Interviewer: The target is the chaperone NapD from Rhodobacterales, and the site is mostly a face of beta strands mixing greasy, polar and charged side chains. How does a nanobody cover the greasy parts while satisfying the polar ones?

The target sequence is: MTEVVHISSLLLRADPQKFEQILAEVAKIEMAEVPLSDPSGKIIVTLETENQSAIVEALTQLQLLDGVVSASLVYHQTD

The starting nanobody is: QVQLVESGGGSVQAGGSLRLSCAASGSTSGIFLMAWFRQAPGKGREGVAVIVGGTHYADAVKGRFTISQDNAKNTLYLQMNSLKPEDTAMYYCAAESWDGPRVGSDGIDIYGYWGQGTQVTVSS

Predicted complex (target, then binder):
Amino acid sequence: MTEVVHISSLLLRADPQKFEQILAEVAKIEMAEVPLSDPSGKIIVTLETENQSAIVEALTQLQLLDGVVSASLVYHQTD
Amino acid sequence: QVQLVESGGGSVQAGGSLRLSCAASGSTSGIFLMAWFRQAPGKGREGVAVIVGGTHYADAVKGRFTISQDNAKNTLYLQMNSLKPEDTAMYYCAAESWDGPRVGSDGIDIYGYWGQGTQVTVSS
Repeated sequence: MTEVVHISSLLLRADPQKFEQILAEVAKIEMAEVPLSDPSGKIIVTLETENQSAIVEALTQLQLLDGVVSASLVYHQTD
Repeated sequence: QVQLVESGGGSVQAGGSLRLSCAASGSTSGIFLMAWFRQAPGKGREGVAVIVGGTHYADAVKGRFTISQDNAKNTLYLQMNSLKPEDTAMYYCAAESWDGPRVGSDGIDIYGYWGQGTQVTVSS
């Protein structure tokens, strides 16, 4: 079965002192890649998912990591 | 500190093309994320296209719009083809830098730097 692939990019903003720890946690997420990051705590995560609900689940998981201040889709701007 | 200035907006007939430019100046070496947003009258601001490692497009513009950049000139472009009246909006350039502003307490504001916008009007 050929799945429809949804590709989404997130920006994580994290405590710089936990930068390496957070990268290690993101590396455990099977659907996720980190094409760009910086020790300032800003991390781009790309997700390849089979549906939209998987994106929301991954976003929630990333937001709950210790030291992550925010995780947001790069398309989104509140208001 | 980054300043963004858009240009290239204007009026065009449906089916026409426009090319928007966004010039970035100031401390541009840390910019890692750039995008075009738009806001139509009476609507919220929406993402149009983003360049970060790769390119991302809103469904409404896929196949018609192309985002690109010239890193040597610190310039972001949006090539807009097959324009439709529903593309009428103020188009904004946005950027985020490794050393940019921190996210506010209630915000999911990804982009710390914004241009003033350039108006695109597509008549039928």

Designer: It begins with Phe32 in CDR1 against the target's Leu11, Lys42 and Ile44, CDR2 beside the target's Tyr75, and CDR3 reaching the target's Arg13 and its loop around Leu36. Numbering is sequential along each chain, not an antibody scheme. Every structure and binding outcome here is predicted, not measured.

Interviewer: Take H56Y in CDR2. The binder's His56 hydrogen-bonds to the target's Ser9 and lies against its Tyr75.

Designer: The variant is predicted to bind more tightly and becomes the parent sequence. Tyr56 spreads across the target's Ile7, Ser8, Ser9, Tyr75 and Gln77, while the binder's Tyr57 and Ala58 gain backbone hydrogen bonds to Gln77 and Tyr75. The larger ring probably covers these strands better and seats the neighboring backbone.

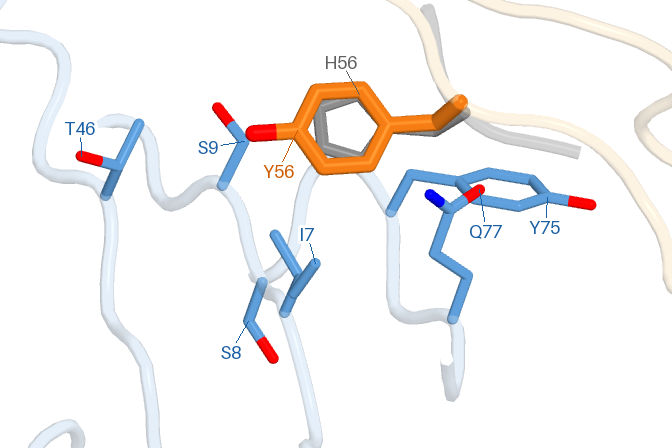
H56Y near the target's Ile7, Ser9, Tyr75 and Gln77, with the old side chain gray, the new one orange and target residues blue. In every panel, a dashed line is a polar contact in that particular model; some don't hold up in repeat predictions, and the text doesn't count them.

Interviewer: What about R102T in CDR3, where the arginine has no lasting contact?

Designer: Predicted affinity is essentially unchanged, so the parent sequence stays. Thr102 only grazes the target's Arg13 and Lys42, apparently too little to matter.

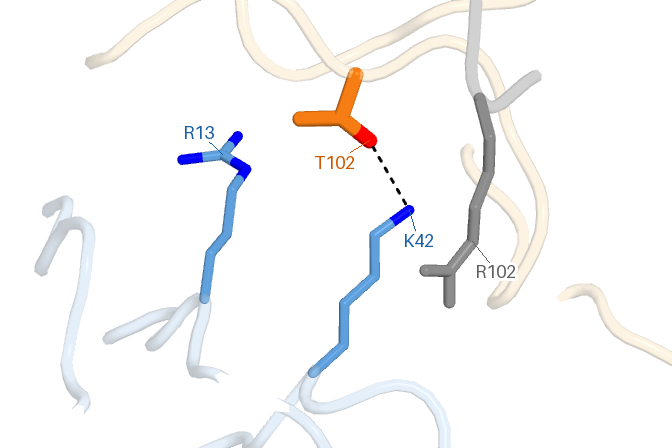
R102T beside the target's Arg13 and Lys42, with the old binder laid onto the new pose.

Interviewer: F32Y adds a hydroxyl to the CDR1 ring that sits on the target's Leu11, Lys42 and Ile44.

Designer: It ranks lower and is dropped. Tyr32 touches the same residues, so the contacts don't explain the loss. A hydroxyl may be costly to bury in such greasy surroundings.

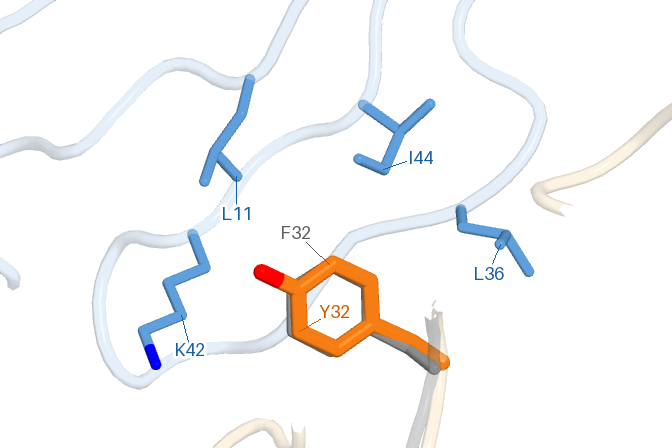
F32Y among the target's Leu11, Leu36, Lys42 and Ile44.

Interviewer: And Y56V? The binder's tyrosine spans the target's Ile7, Ser8, Ser9, Tyr75 and Gln77.

Designer: Predicted binding is far weaker, and Tyr56 stays. No reliable pose emerges, so there are no new contacts to read. Valine is presumably too short to bridge those strands.

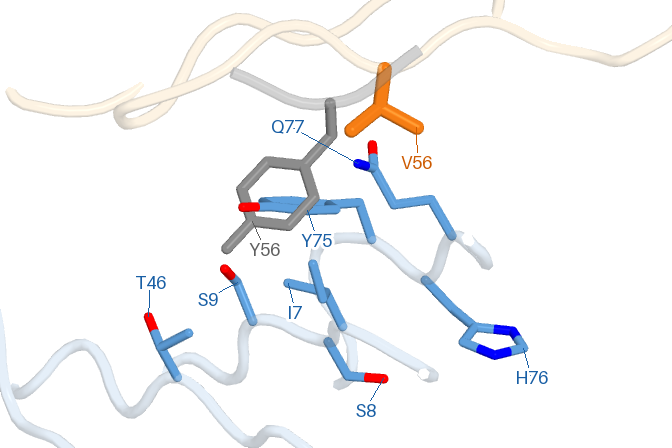
Y56V with the target's Ile7, Ser9, Tyr75 and Gln77.

Interviewer: D99S+S105T changes CDR3. The binder's Asp99 lies near the target's Asp38, and its Ser105 has no stable partner.

Designer: Predicted affinity rises, and both edits are kept. Ser99 brushes the target's Lys42, and Thr105 makes a backbone hydrogen bond to the target's Ser72. Relief of charge repulsion could help, as could the new bond, but their shares can't be separated.

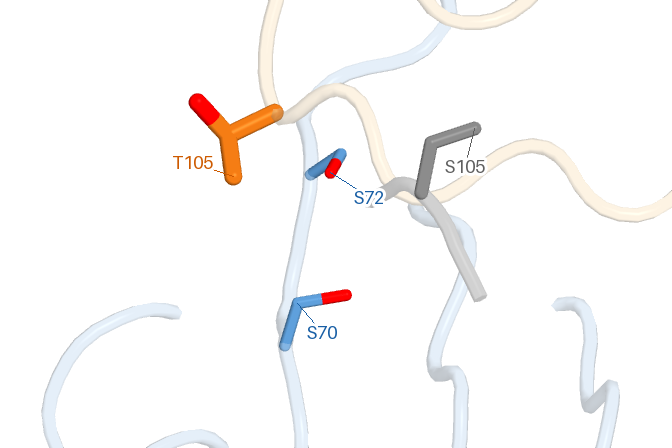
S105T near the target's Ser70 and Ser72, with the old binder laid onto the new pose.

Interviewer: How does G53A+R102N fare? Gly53 in CDR2 just reaches the target's Leu36, and the binder's Arg102 now has a backbone hydrogen bond to the target's Arg13.

Designer: The pair ranks higher and joins the parent sequence. Ala53 rests on the target's Pro35 and Leu36, Asn102 hydrogen-bonds to Arg13, and the binder's Thr105 settles against the target's Ser70. The methyl may fill a small gap, and asparagine removes a positive charge near Arg13, but neither edit is isolated.

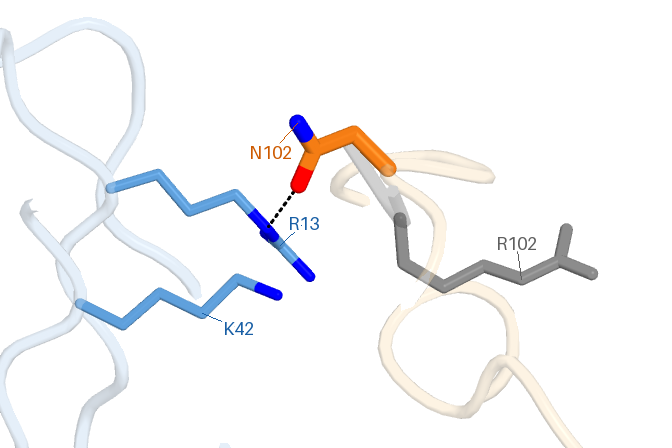
R102N beside the target's Arg13 and Lys42.

Interviewer: Consider A58T in CDR2, where the alanine's backbone bonds to the target's Tyr75.

Designer: This is computed to be unfavorable, so alanine remains. Thr58 keeps the bond, but the binder's Tyr56 loses the target's Ile7, and Asn102 loses its bond to Arg13. The branched side chain may nudge the binder out of position.

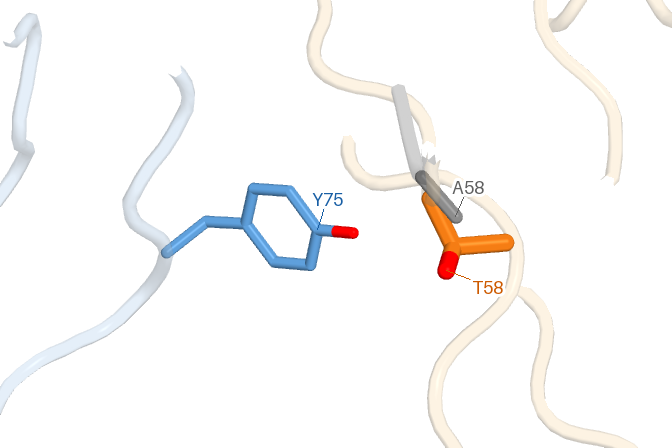
A58T beside the target's Tyr75.

Interviewer: G100S alters a CDR3 glycine whose backbone bonds to the target's Lys42.

Designer: Predicted binding is stronger, and the edit carries forward. Ser100 keeps that bond, the binder's Asn102 now holds the target's Arg13 through its backbone, and the binder's Glu96 gives up its salt bridge to Lys42. Those contacts show no obvious gain, though serine may steady the loop by being less flexible than glycine.

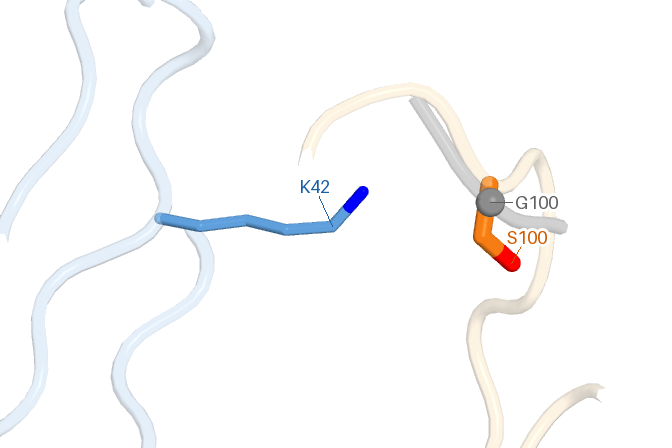
G100S beside the target's Lys42.

Interviewer: A58F puts a ring on the alanine that bonds through its backbone to the target's Tyr75.

Designer: The variant is predicted to bind more weakly and is set aside. Phe58 leans on Tyr75, but the backbone bond disappears. The binder's Val50 loses Tyr75, and its Tyr56 loses the target's Ile7 and the hydrogen bond it has formed with Ser9. The bulk seems to displace more useful contacts.

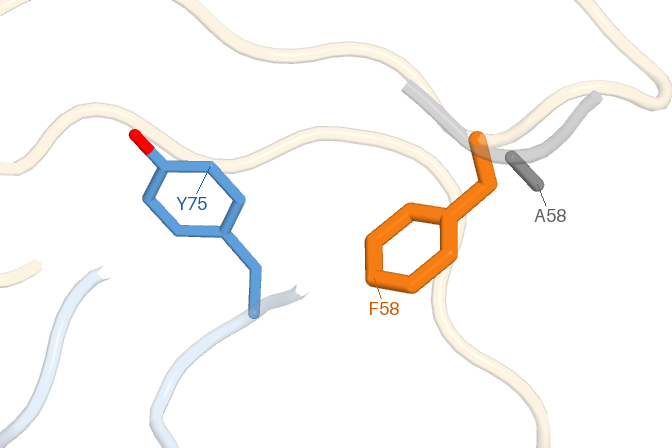
A58F beside the target's Tyr75.

Interviewer: What happens with E96Y? That CDR3 glutamate forms a salt bridge with the target's Arg13.

Designer: Predicted affinity falls sharply, so Glu96 stays. The complex can't be modelled with confidence. Tyrosine removes the complementary charge and adds bulk, and either could be responsible.

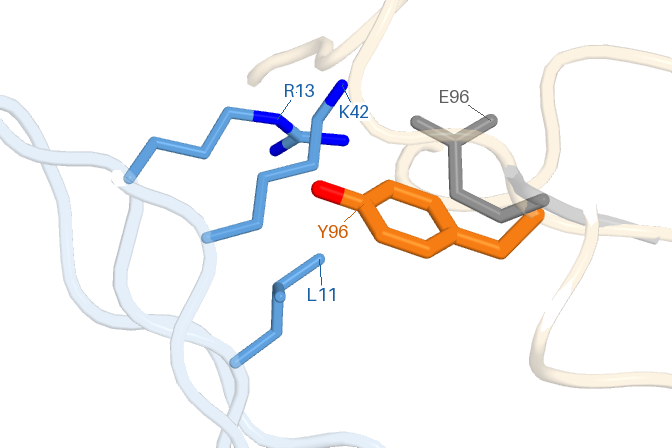
E96Y near the target's Leu11, Arg13 and Lys42, with the variant laid onto the earlier design's pose.

Interviewer: Y56L replaces the tyrosine that covers the target's Ile7, Ser8, Ser9, Tyr75 and Gln77 and hydrogen-bonds to Ser9.

Designer: It ranks far lower and is discarded. Leu56 reaches only Tyr75, and the binder's Trp98 loses a backbone bond to the target's Ser40. Together with valine, this suggests that greasiness can't replace a broad ring with a polar tip.

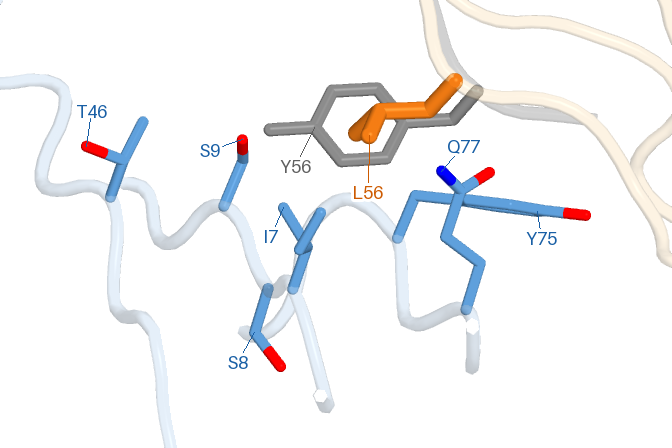
Y56L with the target's Ile7, Ser9, Tyr75 and Gln77.

Interviewer: S100E+V103D adds acids to CDR3. The backbone of Ser100 bonds to the target's Lys42, and Val103 skims the target's Arg13.

Designer: The combination is computed to be unfavorable, and neither edit is kept. Glu100 retains the backbone bond without gaining a salt bridge, and Asp103 finds no steady partner. The binder's Asn102 picks up other contacts, but both it and Gly104 lose backbone bonds to Arg13, and Tyr56 loses its bond to Ser9. The loop appears to rearrange, though neither edit can be blamed alone.

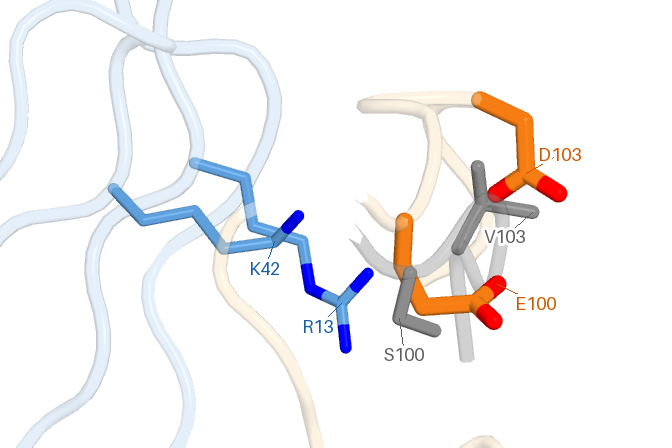
S100E+V103D near the target's Arg13 and Lys42.

Interviewer: And N102D, at the asparagine whose backbone bonds to the target's Arg13?

Designer: Predicted binding is weaker, so asparagine stays. Asp102 makes only a glancing contact with the target's Ser40, and the backbone bonds from binder positions 102 and 104 to Arg13 vanish, although Glu96 regains its salt bridge to Lys42. A nearby arginine doesn't guarantee an acid a partner, and the loop's shape may matter more.

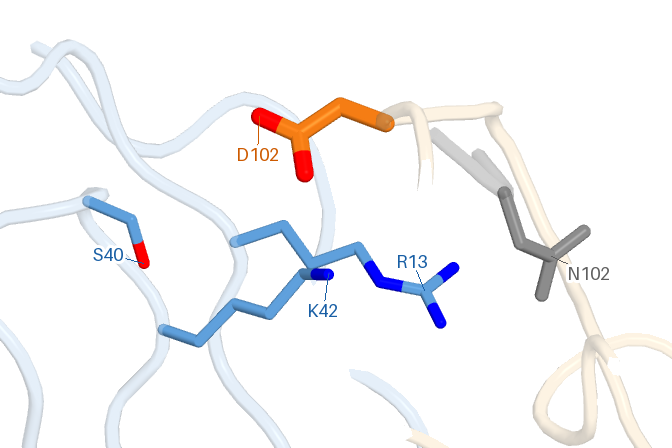
N102D near the target's Arg13, Ser40 and Lys42, with the old binder laid onto the new pose.

Interviewer: G107M gives a side chain to a CDR3 glycine with no consistent target contact.

Designer: That variant ranks higher and becomes the parent sequence. Met107 lies against the target's Leu73 and Tyr75. Its flexible, nonpolar chain probably covers unused surface without disturbing its neighbors.

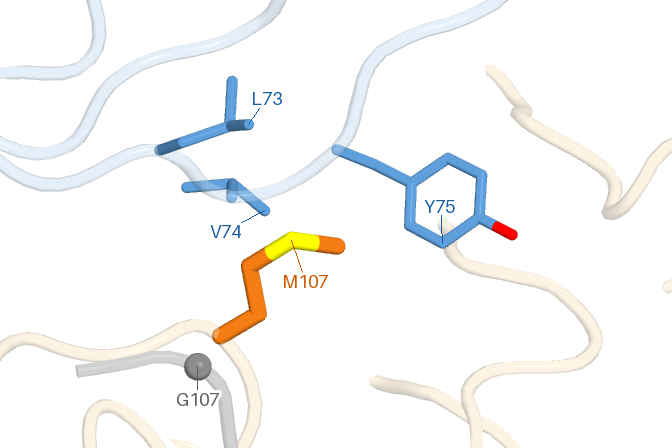
G107M with the target's Leu73, Val74 and Tyr75.

Interviewer: Y111W enlarges a CDR3 ring that now only lightly touches the target's Val74.

Designer: Predicted affinity falls, and tyrosine is retained. Trp111 sits more fully on Val74, and some contacts appear elsewhere, but the binder's Ala53 loses the target's Leu36. The contacts don't clearly account for the decline.

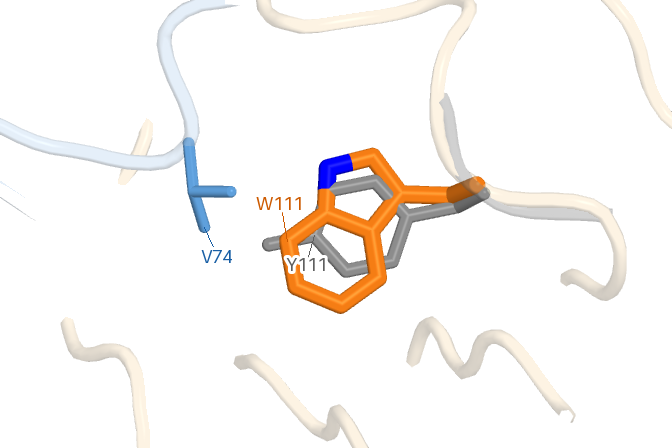
Y111W beside the target's Val74.

Interviewer: What about A58K, at the alanine with the backbone bond to the target's Tyr75?

Designer: It is predicted to bind much more weakly and isn't kept. Lys58 merely brushes the target's Tyr75 and Gln77, and the backbone bond is gone. Although the binder's Asp59 and Met107 gain contacts, its Leu33, Ala53 and Tyr56 lose the target's Val74, Leu36 and Ile7, respectively. Like threonine and phenylalanine, lysine seems too large here.

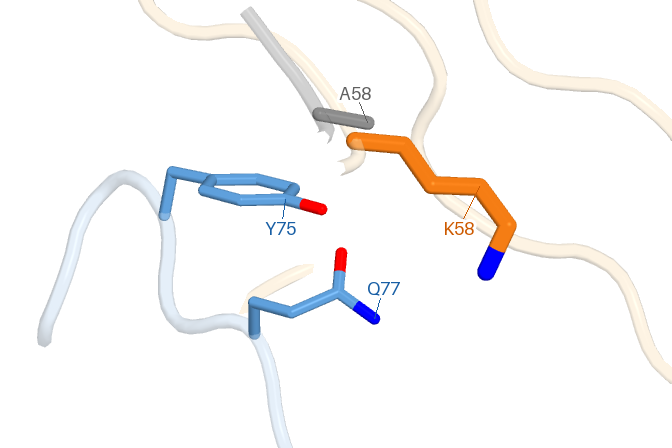
A58K near the target's Tyr75 and Gln77.

Interviewer: Which design is best overall?

Designer: The one carrying G53A+H56Y+D99S+G100S+R102N+S105T+G107M. It ranks far higher than the start, with a confidently predicted interface.

Its sequence is: QVQLVESGGGSVQAGGSLRLSCAASGSTSGIFLMAWFRQAPGKGREGVAVIVAGTYYADAVKGRFTISQDNAKNTLYLQMNSLKPEDTAMYYCAAESWSSPNVGTDMIDIYGYWGQGTQVTVSS

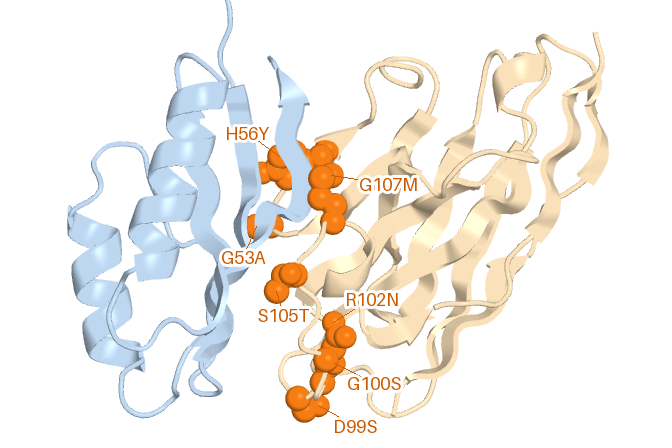
The final complex, with the target pale blue, the binder pale orange and side chains that differ from the start as orange spheres.

Interviewer: So what does this target want from a binder?

Designer: In CDR2, the predictions favor tyrosine at 56, spanning the target's strands from Ile7 to Gln77, and a small alanine at 58, with its backbone bonded to the target's Tyr75. For greasy surface, they favor Phe32 on the target's Leu11 and Ile44, and Met107 on its Leu73 and Tyr75. The binder's Trp98 covers the target's loop around Leu36 throughout, though it is never varied.

At the target's Arg13 and Lys42, they favor Glu96 for a salt bridge to the arginine, and neutral Ser100 and Asn102 making backbone bonds. Ala53, Ser99 and Thr105 are supported only as members of pairs. The predictions argue against aliphatic residues at binder position 56, enlarging 58, tyrosine at 32 or 96, tryptophan at 111, and extra acids in the stretch from 100 to 103.